Researcher: This site on gluconokinase from Hyphomicrobiales mixes acidic side chains, an arginine-bearing loop and exposed nonpolar groups. How does a binder cover the greasy parts without stranding those charges away from water? We begin with a 74-residue minibinder.

Target: MTVAGSNRVCPSFILVMGVSGSGKTSVAHRLVARLDGVFIEADDFHPQSNIALMSAGKALDDDHRWPWLKAVAEAALKAAADHPGYVVIACSALKRIYRDRLRKMIGPMLIVHLNGPKQLIQERLSSRRAHFMPPTLLESQFATLEPLEDDEQGFEVSIDQPVEQIVESICAHLVDAGTV

Starting binder: NIMTKEELEEILEKRIEEKAKEIGRNTNYVLGWLRPGKEKVMNEIYKEYKQLKTDEEREKLIDKEVDDILGLDE

Co-folded model of the target and the binder:
Amino acid sequence: MTVAGSNRVCPSFILVMGVSGSGKTSVAHRLVARLDGVFIEADDFHPQSNIALMSAGKALDDDHRWPWLKAVAEAALKAAADHPGYVVIACSALKRIYRDRLRKMIGPMLIVHLNGPKQLIQERLSSRRAHFMPPTLLESQFATLEPLEDDEQGFEVSIDQPVEQIVESICAHLVDAGTV
Amino acid sequence: NIMTKEELEEILEKRIEEKAKEIGRNTNYVLGWLRPGKEKVMNEIYKEYKQLKTDEEREKLIDKEVDDILGLDE
Repeated sequence: MTVAGSNRVCPSFILVMGVSGSGKTSVAHRLVARLDGVFIEADDFHPQSNIALMSAGKALDDDHRWPWLKAVAEAALKAAADHPGYVVIACSALKRIYRDRLRKMIGPMLIVHLNGPKQLIQERLSSRRAHFMPPTLLESQFATLEPLEDDEQGFEVSIDQPVEQIVESICAHLVDAGTV
Repeated sequence: NIMTKEELEEILEKRIEEKAKEIGRNTNYVLGWLRPGKEKVMNEIYKEYKQLKTDEEREKLIDKEVDDILGLDE
């Protein structure tokens, strides 16, 4: 029995995490197309006050994040109720406690950490006109980042490769997990 | 011939909305980033747009900018 071969398609949640500029949206969008799933972009669920802080170069604190994470979880659950199959969430989810909050609200999920050197990510962000990330905000994100722990269900993938290779790695991992 | 800056801005916003809907996003986040710096961003895009020689190159620029704004170029 494979995940794709189930007679009853149960929702499966994938969290694509990483700092700004790691490629979360691109990877999640491509993965959804490959899996015929539903895409949730966590950034779409920020209240306007959070957006104003971030665009002014200010990092959010956790009081800003909790309502946002709740909205993300609610959107993911609604998508799962409306559509059989995979729900793929692009969300920074930099601290373990953020991932724990999502998991408590949503249920089990596979976590994919898109990881790469700060300089590579900084180069990617500097090439964008409309989503300019000040260096201090990117530094804050790296300082905040807590890598996946051994008791979390997930893995890291290097961003120093084409998006298609990242997606292939994730898909290969899904096949292996489905055979366990 | 070539569009004005205002016409290019209108086309970009329309295509951002259309692409966001296609991929299951809304535009609240990305437009929130744009508002504080929109004039500067549009000036930079328009400068490149005017320097291009073919409609094909101009369409590619527009597609690239829409993808960048929506985070699809990574």

Modeller: The structures and outcomes discussed here are a model's predictions, plausible but unconfirmed by experiment. At the start, binder R25 and N26 meet target D44, while binder Y29 and W33 lie along the target helix bearing I51, M54 and S55. Binder helices 3 and 4 gather around target R129, and the binder's tail reaches target S26 and R128. Each design is compared with the template, meaning the best design so far.

Researcher: How would binding shift if the binder took on N26->I and E48->Q?

Modeller: It would probably stay about the same, so the template stands. Binder loop residue 26 leaves target D44 to rest against V38 and I40 and form a backbone hydrogen bond with F39. In binder helix 3, Q48 replaces a salt bridge to target R129 with a hydrogen bond. The pose moves, and new contacts, including binder T27 with target D44, may offset the losses.

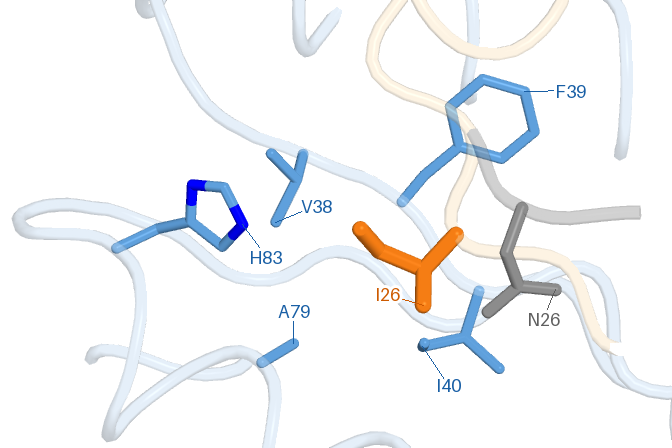
N26->I near target V38, F39 and I40, with the old binder overlaid on the new pose, the old side chain gray, the new one orange and target residues blue. Dashes in these pictures mark polar contacts in a single prediction; a bond that most other predictions lack is treated as absent in the text.

Researcher: What's the likely effect of Y29->L?

Modeller: Likely a loss in binding. The tyrosine, in binder helix 2, lies against target D43, H46 and I51, whereas the leucine design cannot be placed reliably. A broad ring with a polar tip may suit this mixed surface better than a shorter aliphatic group.

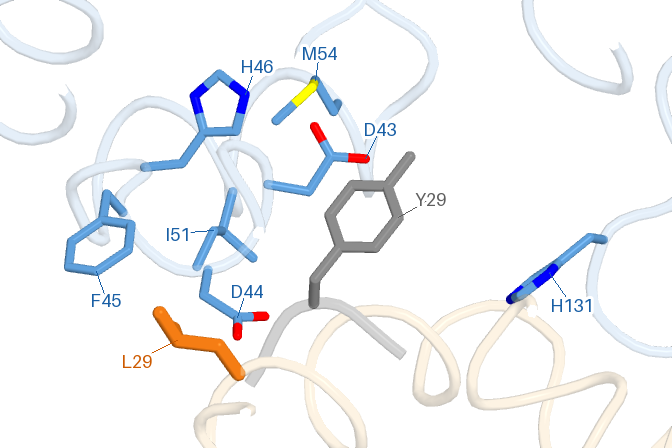
Y29->L, with target D43, H46, I51 and M54.

Researcher: Comment on whether R25->K favours or disfavours binding.

Modeller: It is predicted to disfavour binding. From its binder loop, R25 contacts target F39 and E41 and makes a salt bridge with D44. With lysine, the pose becomes uncertain. Since the charge is conserved, arginine's reach and flat, hydrogen-bonding guanidinium group probably matter.

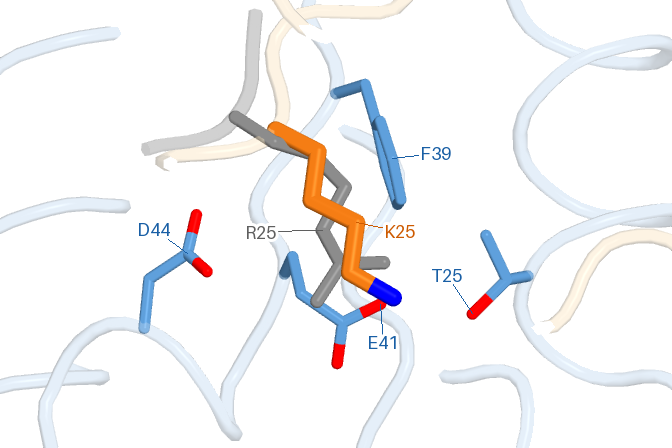
R25->K, with target F39, E41 and D44.

Researcher: How would binding respond to E65->Q?

Modeller: It would likely weaken. In binder helix 4, glutamine still lies against target R129, but offers a neutral hydrogen bond where glutamate made a salt bridge. Binder D73 also loses its salt bridge to target R128. New contacts elsewhere apparently do not repay the lost charge pairing.

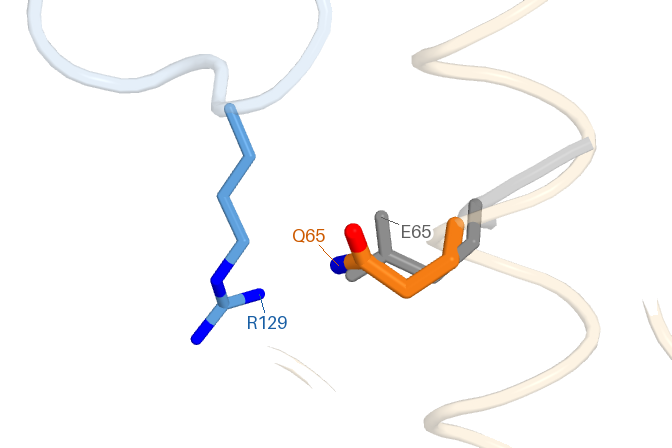
E65->Q beside target R129.

Researcher: What should we expect from V41->T with L61->A?

Modeller: Likely a large loss in binding. Binder V41, in helix 3, sits against target R129 and A130, while binder L61, in helix 4, only grazes that arginine. No dependable pose emerges afterwards. A hydroxyl at a nonpolar contact could be costly, as could thinner packing within the binder, but the swaps cannot be judged separately.

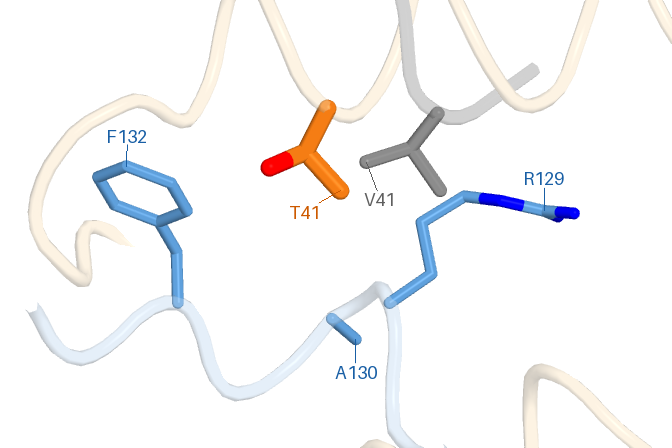
V41->T, with target R129, A130 and F132.

Researcher: Does I45->Y favour or disfavour binding?

Modeller: It is predicted to do neither. Both side chains reach from binder helix 3 to lie against target R129, and binder P36 gains contact with target S55. There seems to be room for a ring, without a clear reward, so isoleucine stays.

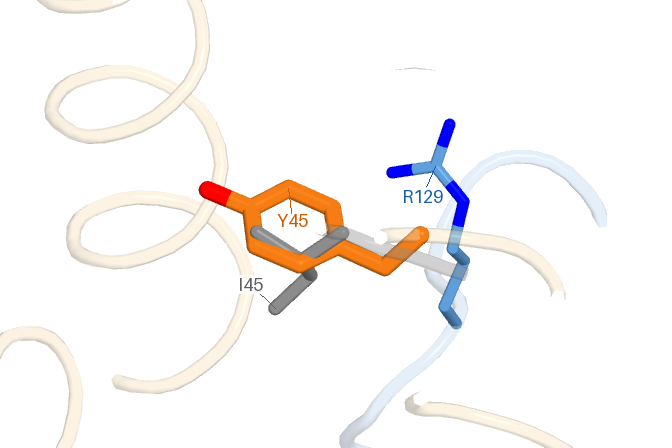
I45->Y beside target R129.

Researcher: How would binding change with E74->K?

Modeller: It would probably weaken. The binder's terminal glutamate pairs with target R128 and hydrogen-bonds through its backbone to target S26. Lysine gives up both and brings positive charge near target R30, which suggests repulsion. Binder W33 and I69 also lose their respective contacts with target S55 and A130.

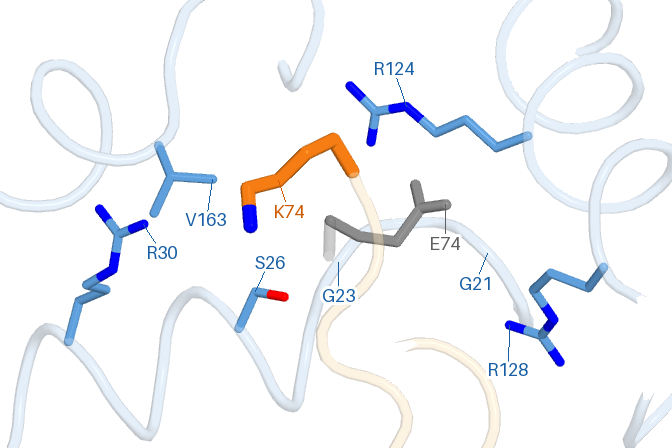
E74->K, with target S26, R30 and R128.

Researcher: What's the likely effect of N28->W?

Modeller: Likely a steep drop in binding. Binder N28, in helix 2, only brushes target I51, and the tryptophan design has no trustworthy placement. So faint a contact doesn't explain the loss, though the bulky ring might obstruct docking or disturb the binder.

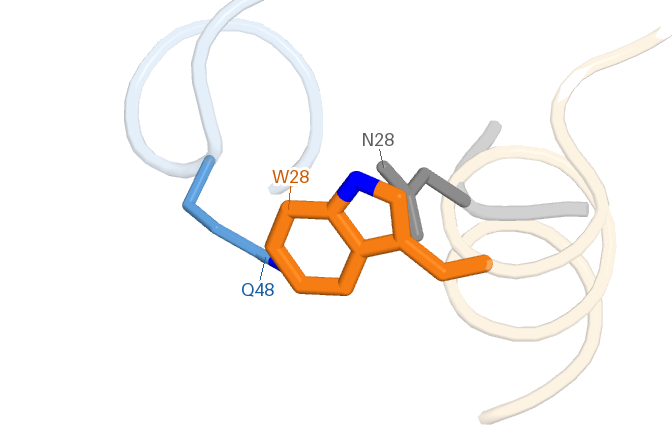
N28->W near target Q48.

Researcher: Comment on whether V41->I helps or hinders binding.

Modeller: It is expected to hinder it. Isoleucine keeps valine's contacts with target R129 and A130, but binder R25 and Y29 lose packing against target D44 and H46 respectively. The extra carbon may nudge the binder enough to loosen another part of the interface.

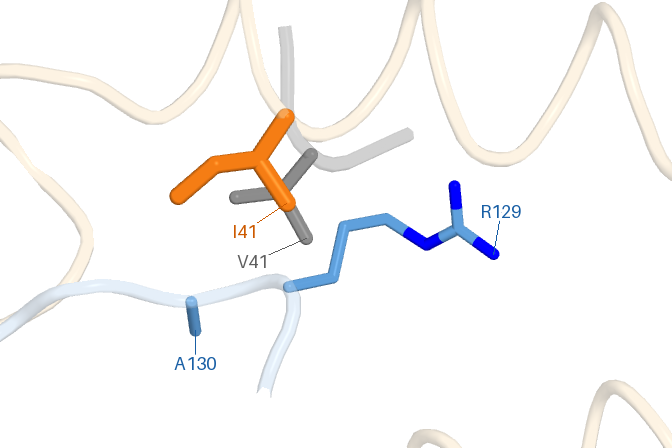
V41->I, with target R129 and A130.

Researcher: How would binding shift with I45->L and D68->I?

Modeller: It would probably strengthen, and this design becomes the template. Binder L45 preserves the contact with target R129. In binder helix 4, D68 hardly reaches target R128, whereas I68 settles against it, although binder G71 and L72 lose some hydrogen bonding to target S26. Arginine's hydrocarbon stem can suit a nonpolar neighbour, which may explain the gain, but neither swap is tested alone.

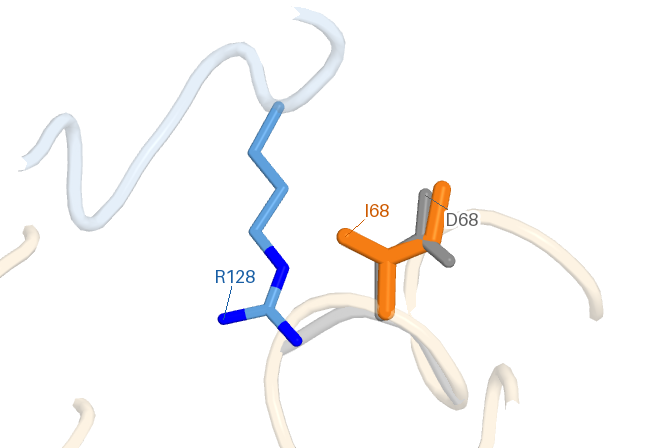
D68->I beside target R128.

Researcher: What is the likely result of N26->A?

Modeller: Likely a large loss in binding. Alanine still touches target D44 and bonds to it through the binder backbone, but the hydrogen bond to D44's own backbone disappears, as does binder W33's contact with target S55. Asparagine may secure the loop in this pose. The earlier design with isoleucine here shifts and finds replacement contacts, which could be why it holds up.

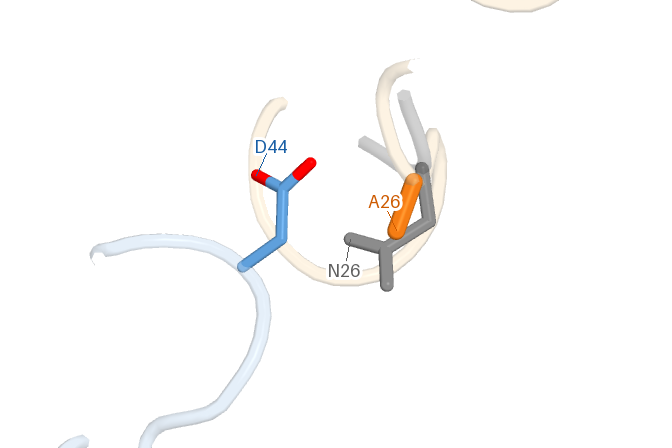
N26->A beside target D44.

Researcher: Does G37->N favour or disfavour binding?

Modeller: It is predicted to favour binding, and joins the template. Glycine, in the loop after binder helix 2, has no consistent target contact, and asparagine only skims target A130. That hardly explains the gain; a less flexible loop is one possibility.

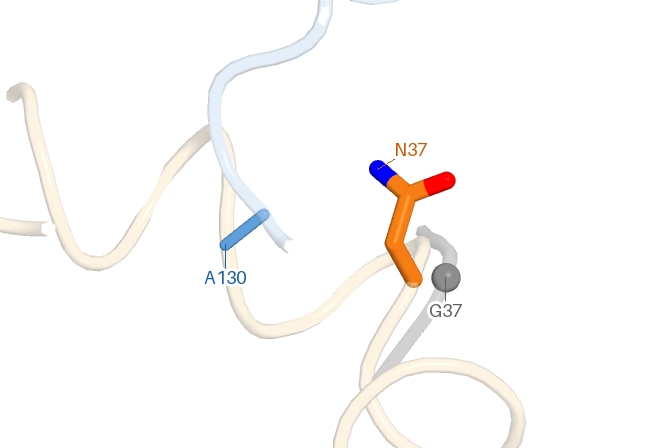
G37->N near target A130.

Researcher: How would binding respond to R25->H with G32->L?

Modeller: It would likely weaken sharply. Histidine trades the salt bridge with target D44 for a hydrogen bond and leaves target F39. In binder helix 2, L32 presses against target Q48 and I51, where glycine makes little contact. Binder N26 also loses its bond to target D44's backbone, and binder W33 leaves target S55. Lost charge, added bulk or both could be responsible.

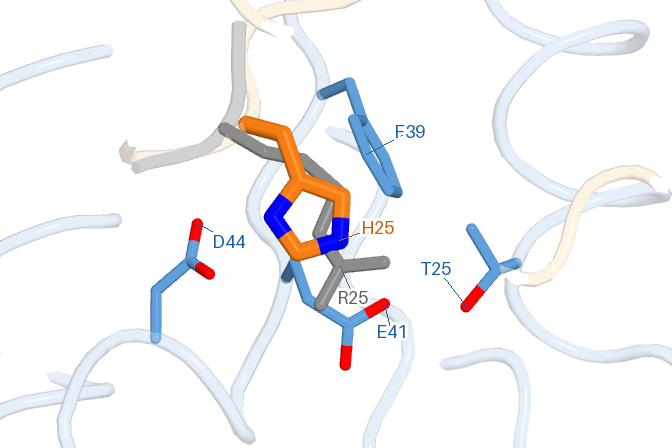
R25->H, with target F39, E41 and D44.

Researcher: What's the likely effect of E65->Y with E74->D?

Modeller: Likely a major loss in binding. Tyrosine gives up the salt bridge to target R129 and finds no lasting partner. In this template, binder E74 lies against target G23 and S26 and pairs with R124; the shorter aspartate makes only glancing contacts. Binder I68 also leaves target R128. This fits a need for charge at binder position 65, though either swap may contribute.

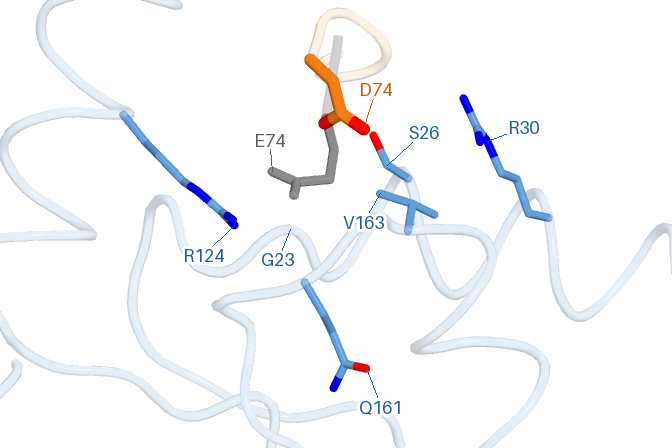
E74->D, with target G23, S26, R30, R124 and V163.

Researcher: Comment on whether R25->H with W33->T favours or disfavours binding.

Modeller: The pair is predicted to disfavour it strongly. Histidine keeps target F39 and E41 as neighbours, but again lacks the salt bridge to D44. Binder W33, in helix 2, covers target M54, S55, H131 and F132, while the small threonine scarcely reaches I51 and S55. Both losses are plausible causes, and their shares are unknown.

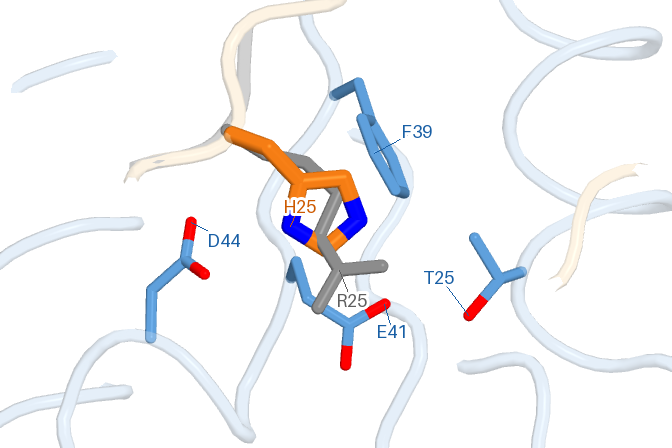
R25->H, with target T25, F39, E41 and D44.

Researcher: How would binding shift if the binder took on L45->S and L70->Q?

Modeller: It would probably weaken a great deal. Serine only grazes target R129, where leucine rests against it, and binder Y29 loses target I51. Position 70, in binder helix 4, brushes target T25 with either side chain. Lost nonpolar contact at 45 is a plausible cause, though either polar replacement could also unsettle the binder's fold.

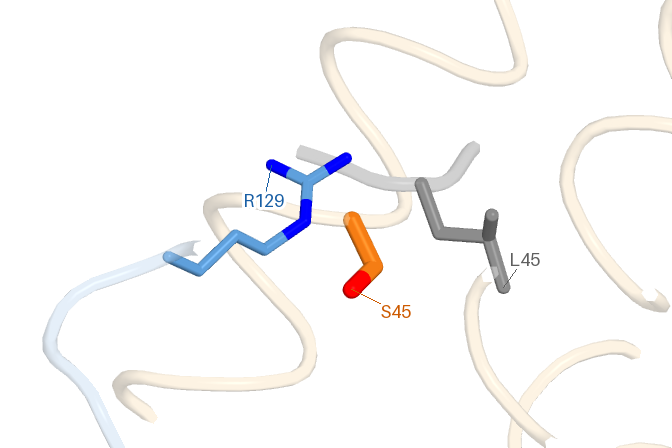
L45->S beside target R129.

Researcher: What's the likely effect of W33->M?

Modeller: Likely a gain in binding, so the template takes this swap. Methionine keeps tryptophan's contacts with target M54, S55 and F132 while giving up H131, and binder P36 comes to rest on target S55. A long, flexible nonpolar chain may fit this patch more comfortably than a rigid indole.

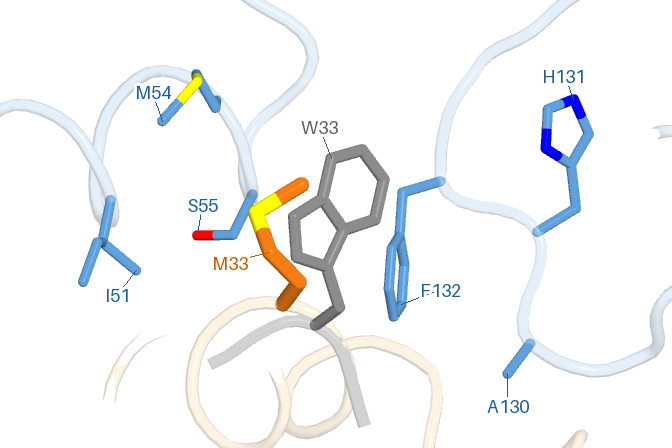
W33->M, with target M54, S55, H131 and F132.

Researcher: Does D73->E with E74->L favour or disfavour binding?

Modeller: It is predicted to do neither, and the template is unchanged. In the binder's tail, position 73 exchanges its salt bridge with target R128 for a backbone hydrogen bond. Binder E74 makes only faint contacts in this template, whereas L74 lies against target V163, and binder L72 regains a backbone bond to target S26. These gains and losses may cancel.

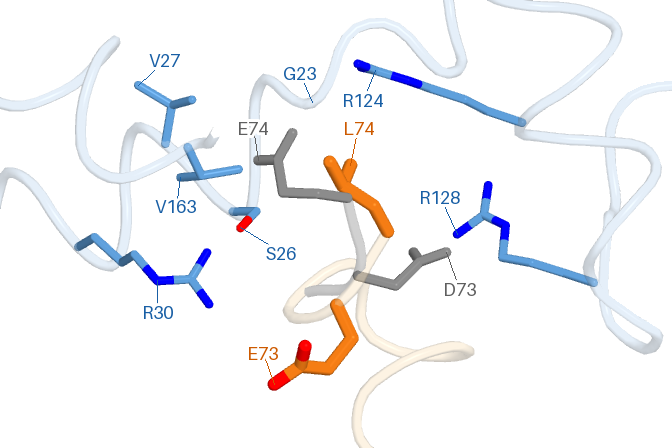
D73->E and E74->L, with target S26, R128 and V163.

Researcher: Which design comes out best overall?

Modeller: The one carrying W33->M, G37->N, I45->L and D68->I. It is predicted to bind far better than the starting binder, with a confidently modelled interface.

Final binder: NIMTKEELEEILEKRIEEKAKEIGRNTNYVLGMLRPNKEKVMNELYKEYKQLKTDEEREKLIDKEVDIILGLDE

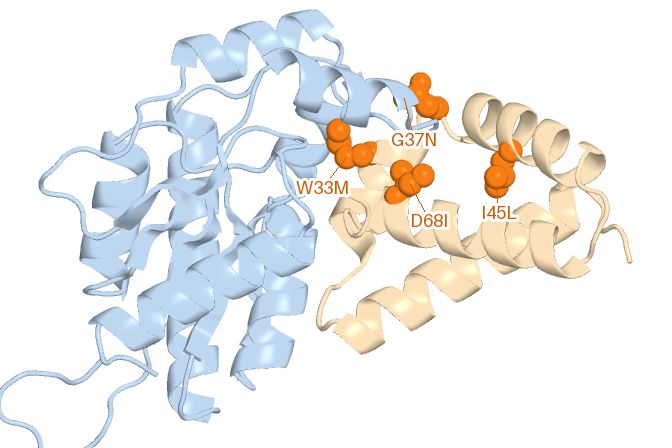
The final complex, with the target pale blue, the binder pale orange and the side chains that differ from the start as orange spheres.

Researcher: What does this target want from a binder?

Modeller: The predictions favour arginine at binder position 25 and asparagine at 26 to hold target D44, tyrosine at 29 across target D43, H46 and I51, and a long nonpolar side chain at 33, preferably methionine, against target M54 and F132. Around target R129 they favour glutamate at binder 65, valine at 41 and a sizeable hydrophobic group at 45. Leucine there does well together with isoleucine at 68, beside target R128, and asparagine at binder 37 helps for unclear reasons.

They argue against lysine or histidine at binder 25, alanine at 26, tryptophan at 28, leucine at 29, extra bulk at 41 and a neutral residue at 65. The binder's tail appears to tolerate some change, but a positive charge at its tip, near target R30, is best avoided.